The binder covers a surface of LAMTOR3, a Ragulator complex protein from Aphidomorpha, where a helix runs beside an exposed β-strand and a short loop joins the two. The starting design is a 65-residue minibinder that lays its first helix along the target helix and pairs its first strand with the target strand.

Target sequence: MEDLRRYLYQTLTKVEGLNSILISDHDGVIVLKAHANKSSEQNSNYKHSFISEFNSASEQAGKLELGKNKTVICFYTNNQVVQLNCSRFLITFVASEKANTGNILGLEKVLEPLLKDLQAIQFP

Starting binder sequence: MSAKEALAILATIAELLQKAAGGDNPPIKFVLEFEPEDDDDDDDDDRPPPRIPVVSVEELAKQYN

On the binder helix, I9, I13, L16, L17 and A20 meet the target between F50 and L64, and K19 forms a salt bridge with target E53. Binder residues 28 to 35 make backbone hydrogen bonds along the target from F75 back to K68. All structures here are computed, and every gain, loss or neutral effect is likewise an estimate rather than a measurement. Each candidate is made from, and compared with, the best design so far, called the template.

The first candidate changes N to D at position 25 and I to V at position 52, and predicted binding is essentially unchanged. In the loop after the binder's first helix, aspartate keeps the asparagine's contact with target Y76 and adds hydrogen bonds to target T77, with no evident benefit. Position 52, in the second strand, has no steady target contact with either side chain. The starting design remains the template.

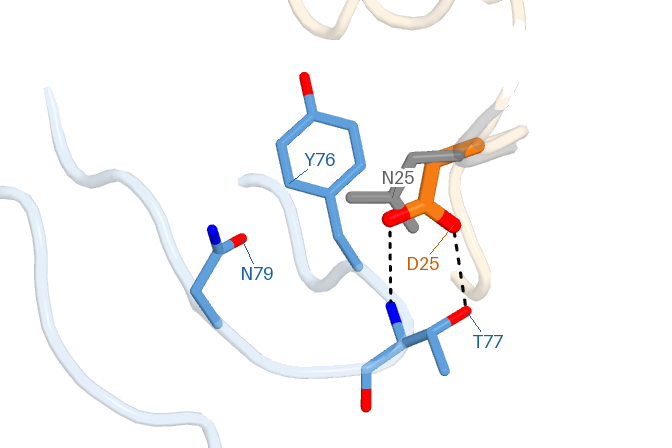
N to D at position 25, with the old side chain in gray, the new one in orange and target Y76, T77 and N79 in blue. The close-ups each come from a single predicted structure, whose polar contacts are dashed; the description keeps to bonds found in a majority of the models.

Changing L to Y at position 32 together with F to Y at position 34 is disfavored by the calculation. Both lie on the binder's first strand. Y32 retains target A61 and V72 and adds S58, while Y34 trades target A61 for G67. Contacts also disappear elsewhere, including that between the binder's V31 side chain and target I73. The larger, more polar side chains may fit poorly between target helix and strand, but their effects cannot be separated.

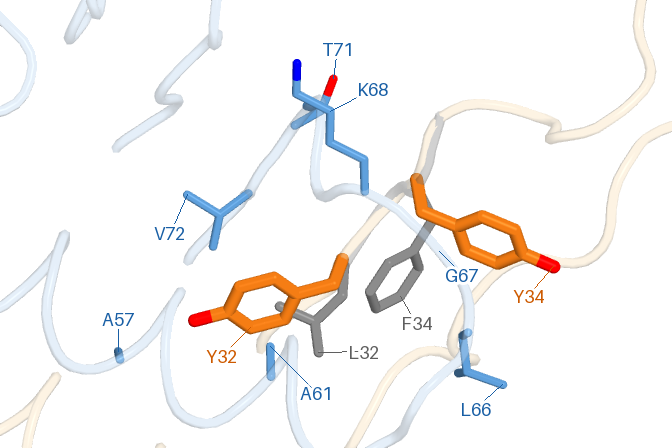
L to Y at position 32 and F to Y at position 34, near target A61, L66, G67 and V72.

With A to I at binder position 61, predicted binding is improved. This position lies in the second helix, and neither residue makes steady contact with the target. Elsewhere, binder N25 gains hydrogen bonds to target T77 and N78, while binder P27 loses target C74. Isoleucine may alter the binder's internal packing, though the contacts offer no direct explanation. This candidate becomes the template.

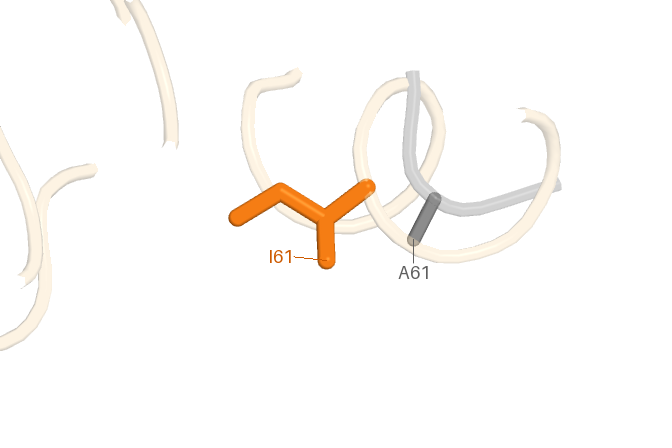
A to I at binder position 61, with the old binder laid onto the new pose and no target residue near enough to draw.

The next candidate combines A to I at position 20 with F to Y at position 30, and the modelled interface deteriorates sharply. In the first helix, I20 meets target F50, E53 and F54 just as alanine does, and on the strand Y30 keeps the contact with target C74. Binder L17 gains target V72, while the V31 side chain loses target I73. Added bulk may shift the fit, although this pair does not show which change is responsible.

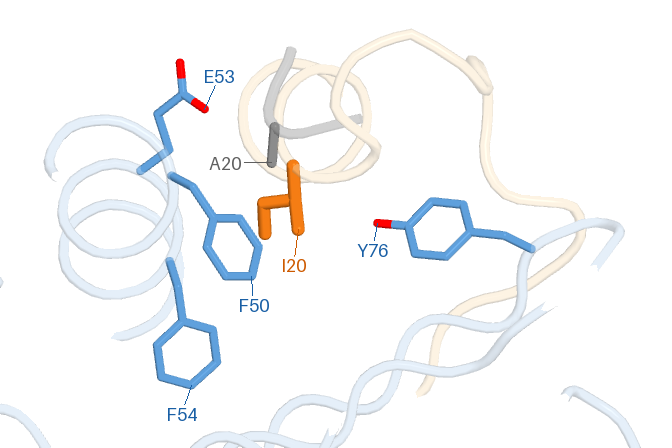
A to I at position 20, beside target F50, E53, F54 and Y76.

Changing L to T at position 17 and V to Y at position 31 is expected to hurt greatly. On the helix, T17 retains target F54 and C74 and the backbone hydrogen bond to Y76. On the strand, Y31 keeps target I73 and also reaches F75. However, binder I13 loses target A57, and N25 loses its bonds to the target backbone. Threonine may fill leucine's hydrophobic space poorly, but the tyrosine could also contribute.

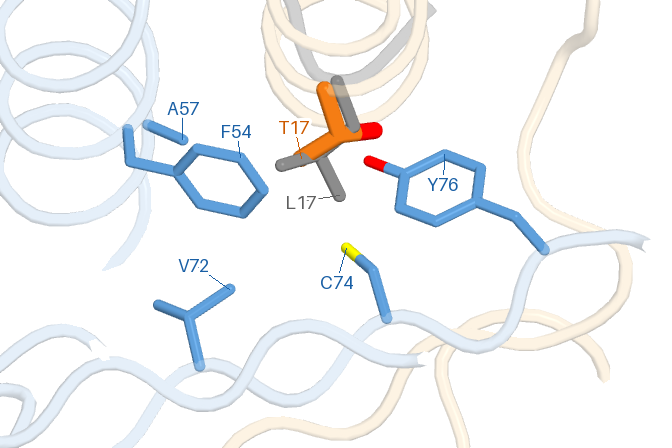
L to T at position 17, among target F54, A57, V72, C74 and Y76.

Predicted binding is reduced by A to L at position 6 combined with F to L at position 30. Helix position 6 only grazes target L64 with either residue. On the strand, F30 rests against target C74, whereas leucine merely brushes V72 and I73, and binder N25 loses its hydrogen bonds to target T77 and N78. Loss of the aromatic ring is a plausible cause, though it is not tested alone.

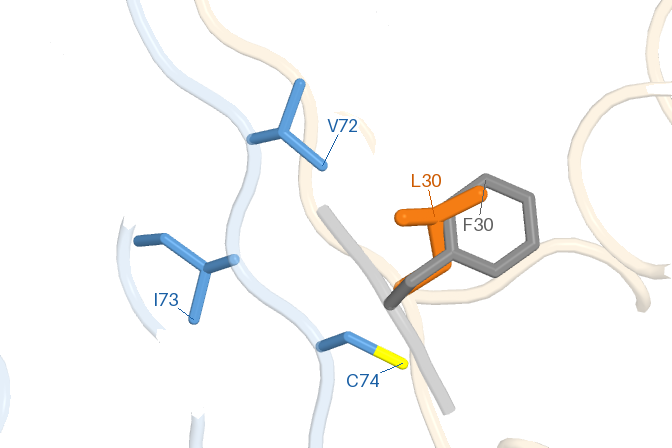
F to L at position 30, opposite target V72, I73 and C74.

On its own, A to L at position 20 is strongly disfavored by the calculation. Leucine touches the same target residues as alanine, F50, E53 and F54, but binder N25 loses its bonds to the target backbone and M1 loses target E65. As in the isoleucine candidate, binder L17 gains target V72. Alanine probably already fills the available space, so a larger residue forces its surroundings to adjust.

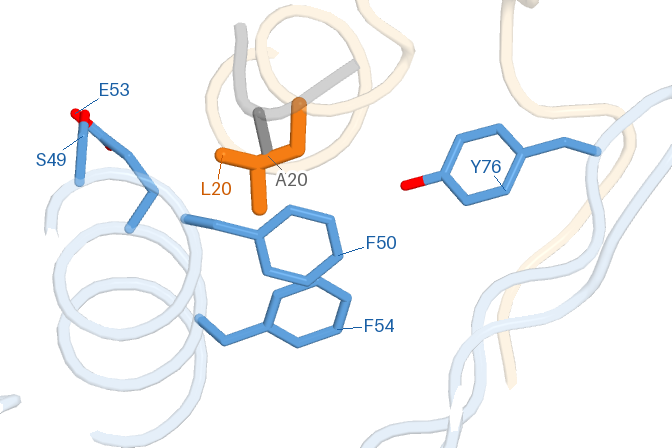
A to L at position 20, with target F50, E53, F54 and Y76.

The change of F to E at position 34 is predicted to be harmful. Phenylalanine spans target A61, L66, K68 and N69, where the helix gives way to the loop, and glutamate retains only L66. The neighboring binder E33 also loses its side-chain contact with target T71. A flexible, charged group appears to be a poor substitute for a broad nonpolar ring here.

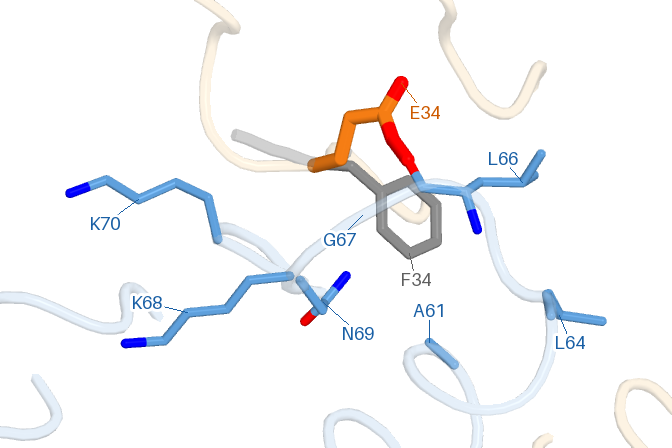
F to E at position 34, near target A61, L66, K68 and N69.

When I to R at position 13 accompanies F to R at position 34, predicted binding is greatly reduced. In the template, I13 lies against target A57, Q60 and A61, and F34 also meets A61. The candidate cannot be placed reliably on the target, so its contacts are unknown. Burying long, charged side chains at these hydrophobic positions would probably be costly.

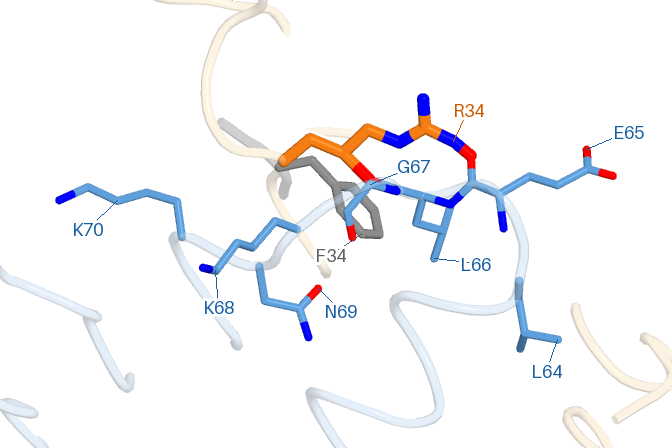
F to R at position 34, beside target residues L64 through K70.

Changing K to V at position 29 is expected to hurt. Both residues touch target F75 and hydrogen-bond to it through the backbone, so the local strand pairing survives. The losses lie elsewhere, between binder N25 and target N78 and between binder I52 and target L66. Valine generally suits β-strands, and the contacts at position 29 do not explain the result.

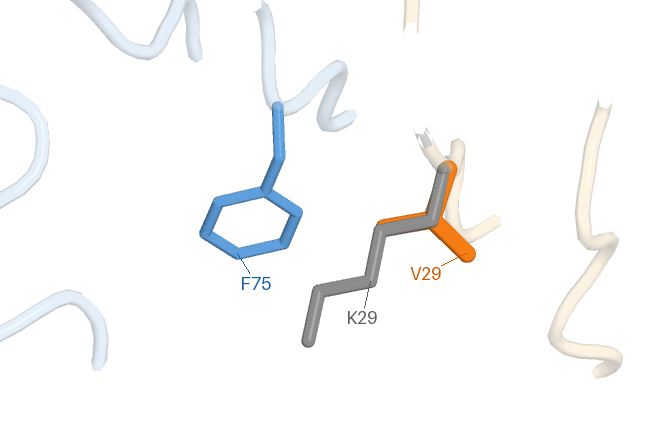
K to V at position 29, next to target F75.

A change of P to I at position 50 is predicted to be harmless, with no clear gain. Proline in this binder loop only skims target L66, while isoleucine settles against it. The closer hydrophobic contact apparently adds little, and the change is not carried forward.

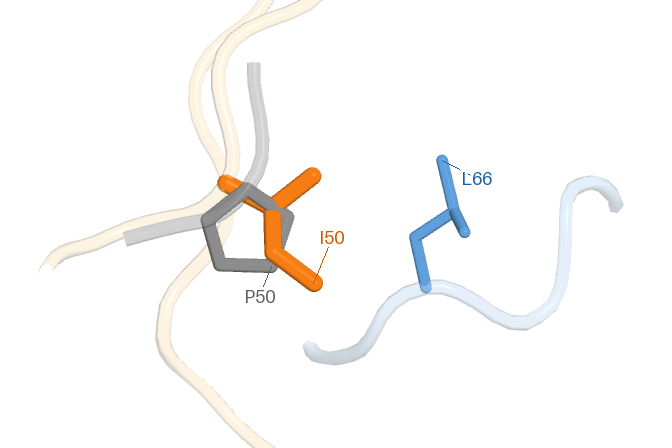
P to I at position 50, next to target L66.

With L to E at position 32, the modelled interface deteriorates severely. Leucine bridges A61 on the target helix and V72 on the target strand. Glutamate gives up both for a hydrogen bond to target N69, and binder I13 loses target A57. The new bond probably cannot repay the cost of removing hydrophobic packing and partly burying a charge.

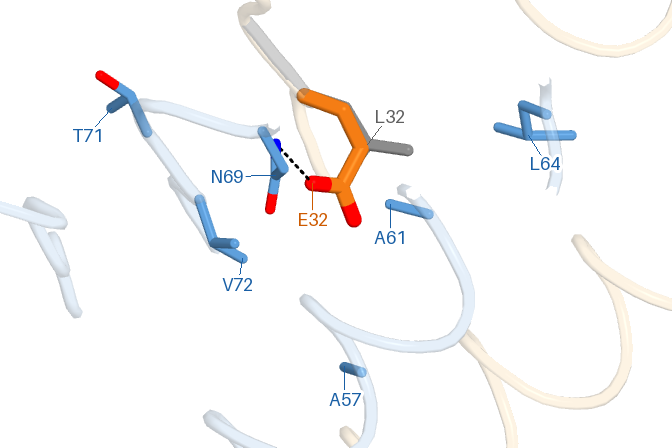
L to E at position 32, among target A61, N69, T71 and V72.

The candidate with F to H at position 34 is disfavored by the calculation. Histidine keeps all of phenylalanine's partners, adds target G67 and forms a hydrogen bond to the backbone of target A61. Together with the glutamate result, this suggests that the ring's nonpolar character matters more than additional contacts.

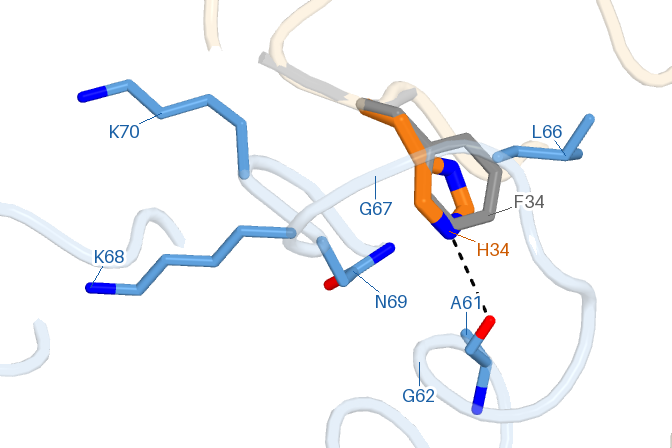
F to H at position 34, with target A61, L66, G67, K68 and N69.

Changing E to D at position 35 leaves predicted binding about the same. Just beyond the binder strand, aspartate keeps the backbone hydrogen bond with target K68 and the contact with K70, although it no longer rests against K68. The backbone may do most of the work at this position. The template keeps its glutamate.

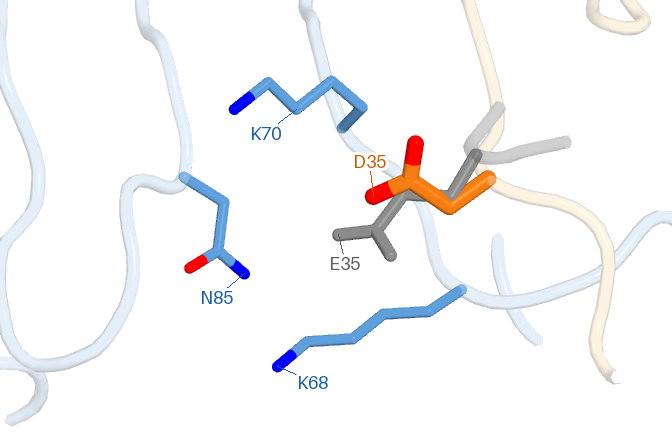
E to D at position 35, near target K68, K70 and N85.

The single change of I to Q at position 13 is predicted to be very harmful. Glutamine still meets target A57, Q60 and A61 and adds a hydrogen bond to the A57 backbone, while binder N25 loses its bonds to target T77 and N78. The small alanines of the target helix offer a nonpolar patch that probably suits isoleucine much better than an amide.

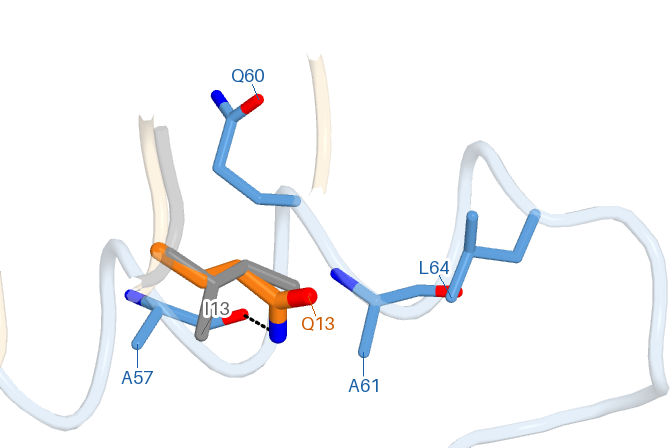
I to Q at position 13, facing target A57, Q60, A61 and L64.

Pairing I to R at position 13 with I to W at position 28 is strongly disfavored by the calculation. In the template, I28 begins the binder strand, bonding to the backbone of target F75 and touching Y76 and T77. No dependable bound arrangement emerges for the candidate. Arginine is a reasonable suspect given the glutamine result at position 13, but tryptophan's share is unknown.

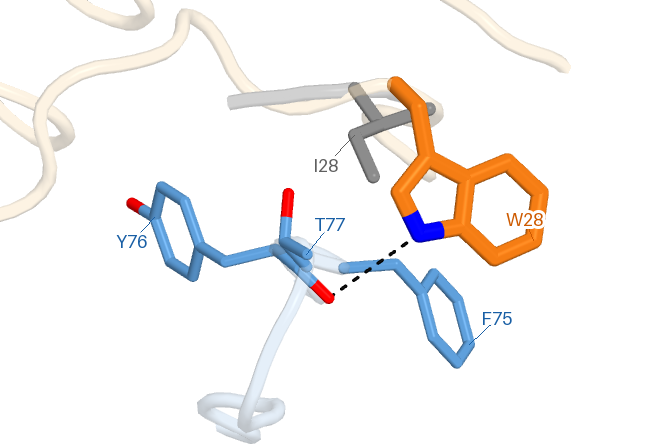
I to W at position 28, beside target F75, Y76 and T77.

With L to T at position 32, predicted binding is much reduced. The shorter threonine makes only glancing contact with target A61, N69, T71 and V72, and binder N25 again loses its hydrogen bonds to target T77 and N78. Because threonine is uncharged, charge cannot be the only difficulty here. The position seems to need leucine's nonpolar reach.

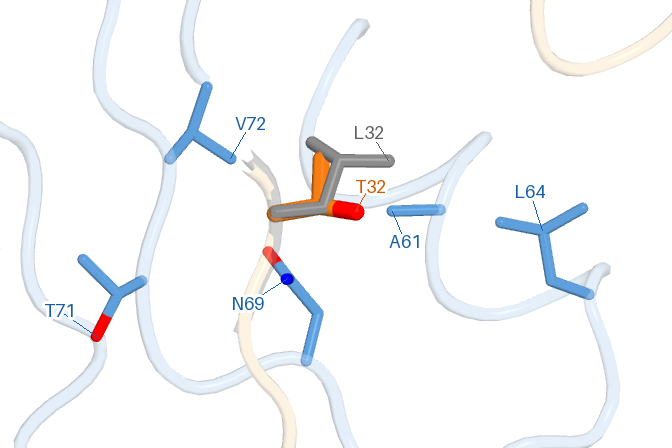
L to T at position 32, among target A61, N69, T71 and V72.

Changing I to K at position 28 together with K to A at position 29 is favored by the calculation. Both strand positions keep their backbone hydrogen bonds with target F75. K28 touches target Y76 and T77 as isoleucine does, and A29 still touches F75. Lysine's aliphatic stem may stand in for isoleucine, but the unchanged contacts do not explain the gain, and neither change can be credited alone. This candidate becomes the template.

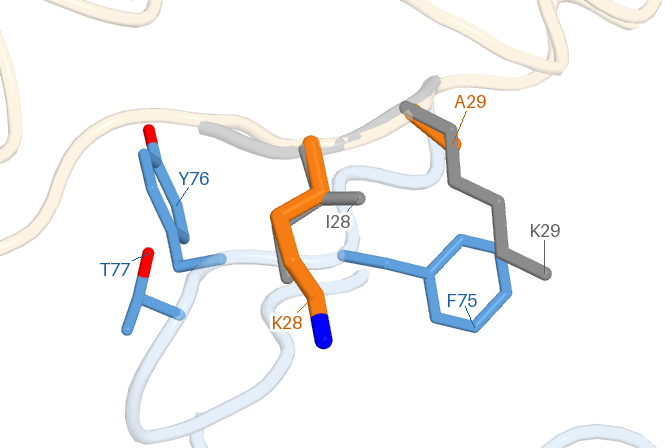
I to K at position 28 and K to A at position 29, along target F75, Y76 and T77.

On this template, A to K at position 20 is expected to hurt greatly. Lysine retains target F50 and E53 but loses alanine's contact with F54. Binder K19 no longer lies against target E53, and N25 loses its contact with target Y76 and its bond to the T77 backbone. Despite the nearby acidic E53, a positive charge does not compensate for what again appears to be too much bulk.

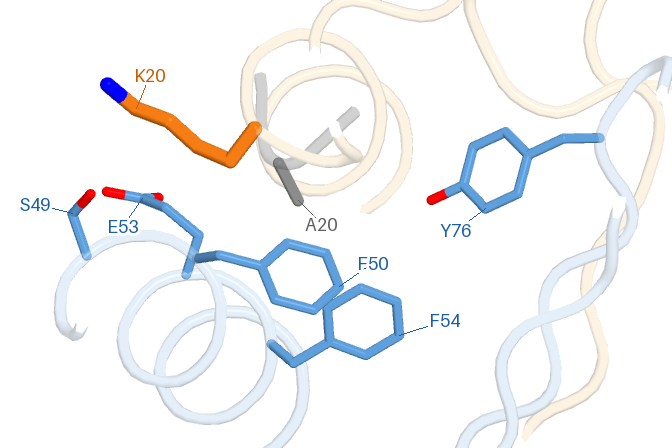
A to K at position 20, with target F50, E53, F54 and Y76.

The best design overall carries A to I at position 61, I to K at position 28 and K to A at position 29. Its predicted binding is greatly improved over the start, and its interface is modelled with confidence.

Final binder sequence: MSAKEALAILATIAELLQKAAGGDNPPKAFVLEFEPEDDDDDDDDDRPPPRIPVVSVEELIKQYN

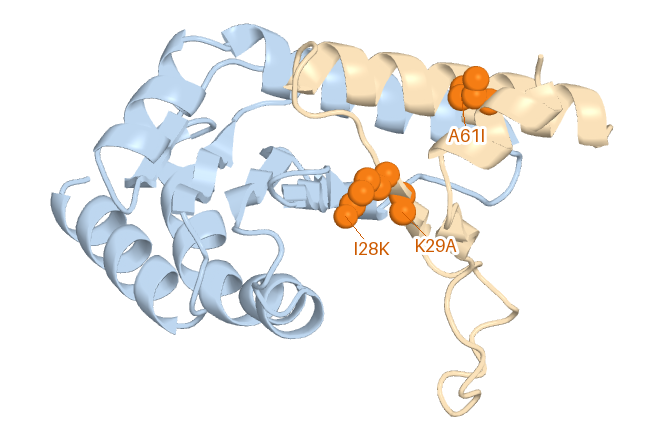
The final complex, with the target in pale blue, the binder in pale orange and the side chains that differ from the start as orange spheres.

The predictions favor a binder that pairs its backbone with the target from K68 to F75 and fills the space between target strand and helix with well-sized hydrophobic side chains. The clearest preferences are for isoleucine at binder position 13 against target A57 and A61, leucine at 32 between target A61 and V72, phenylalanine at 34 beside the target loop, and a small alanine at 20 against target F50, E53 and F54. Binder L17 and F30 also appear worth keeping, although that evidence comes only from paired changes.

Around this core, the calculation favors isoleucine at binder position 61 and the combination of K28 with A29, disfavors valine at 29, and tolerates the changes tried at 25, 35, 50 and 52. Hydrogen bonds from binder N25 to target T77 and N78 accompany the favored designs, though they may reflect a good fit rather than cause it. The predictions argue against added bulk at position 20 and against polar or charged side chains at 13, 32 and 34, even when these bring a new hydrogen bond.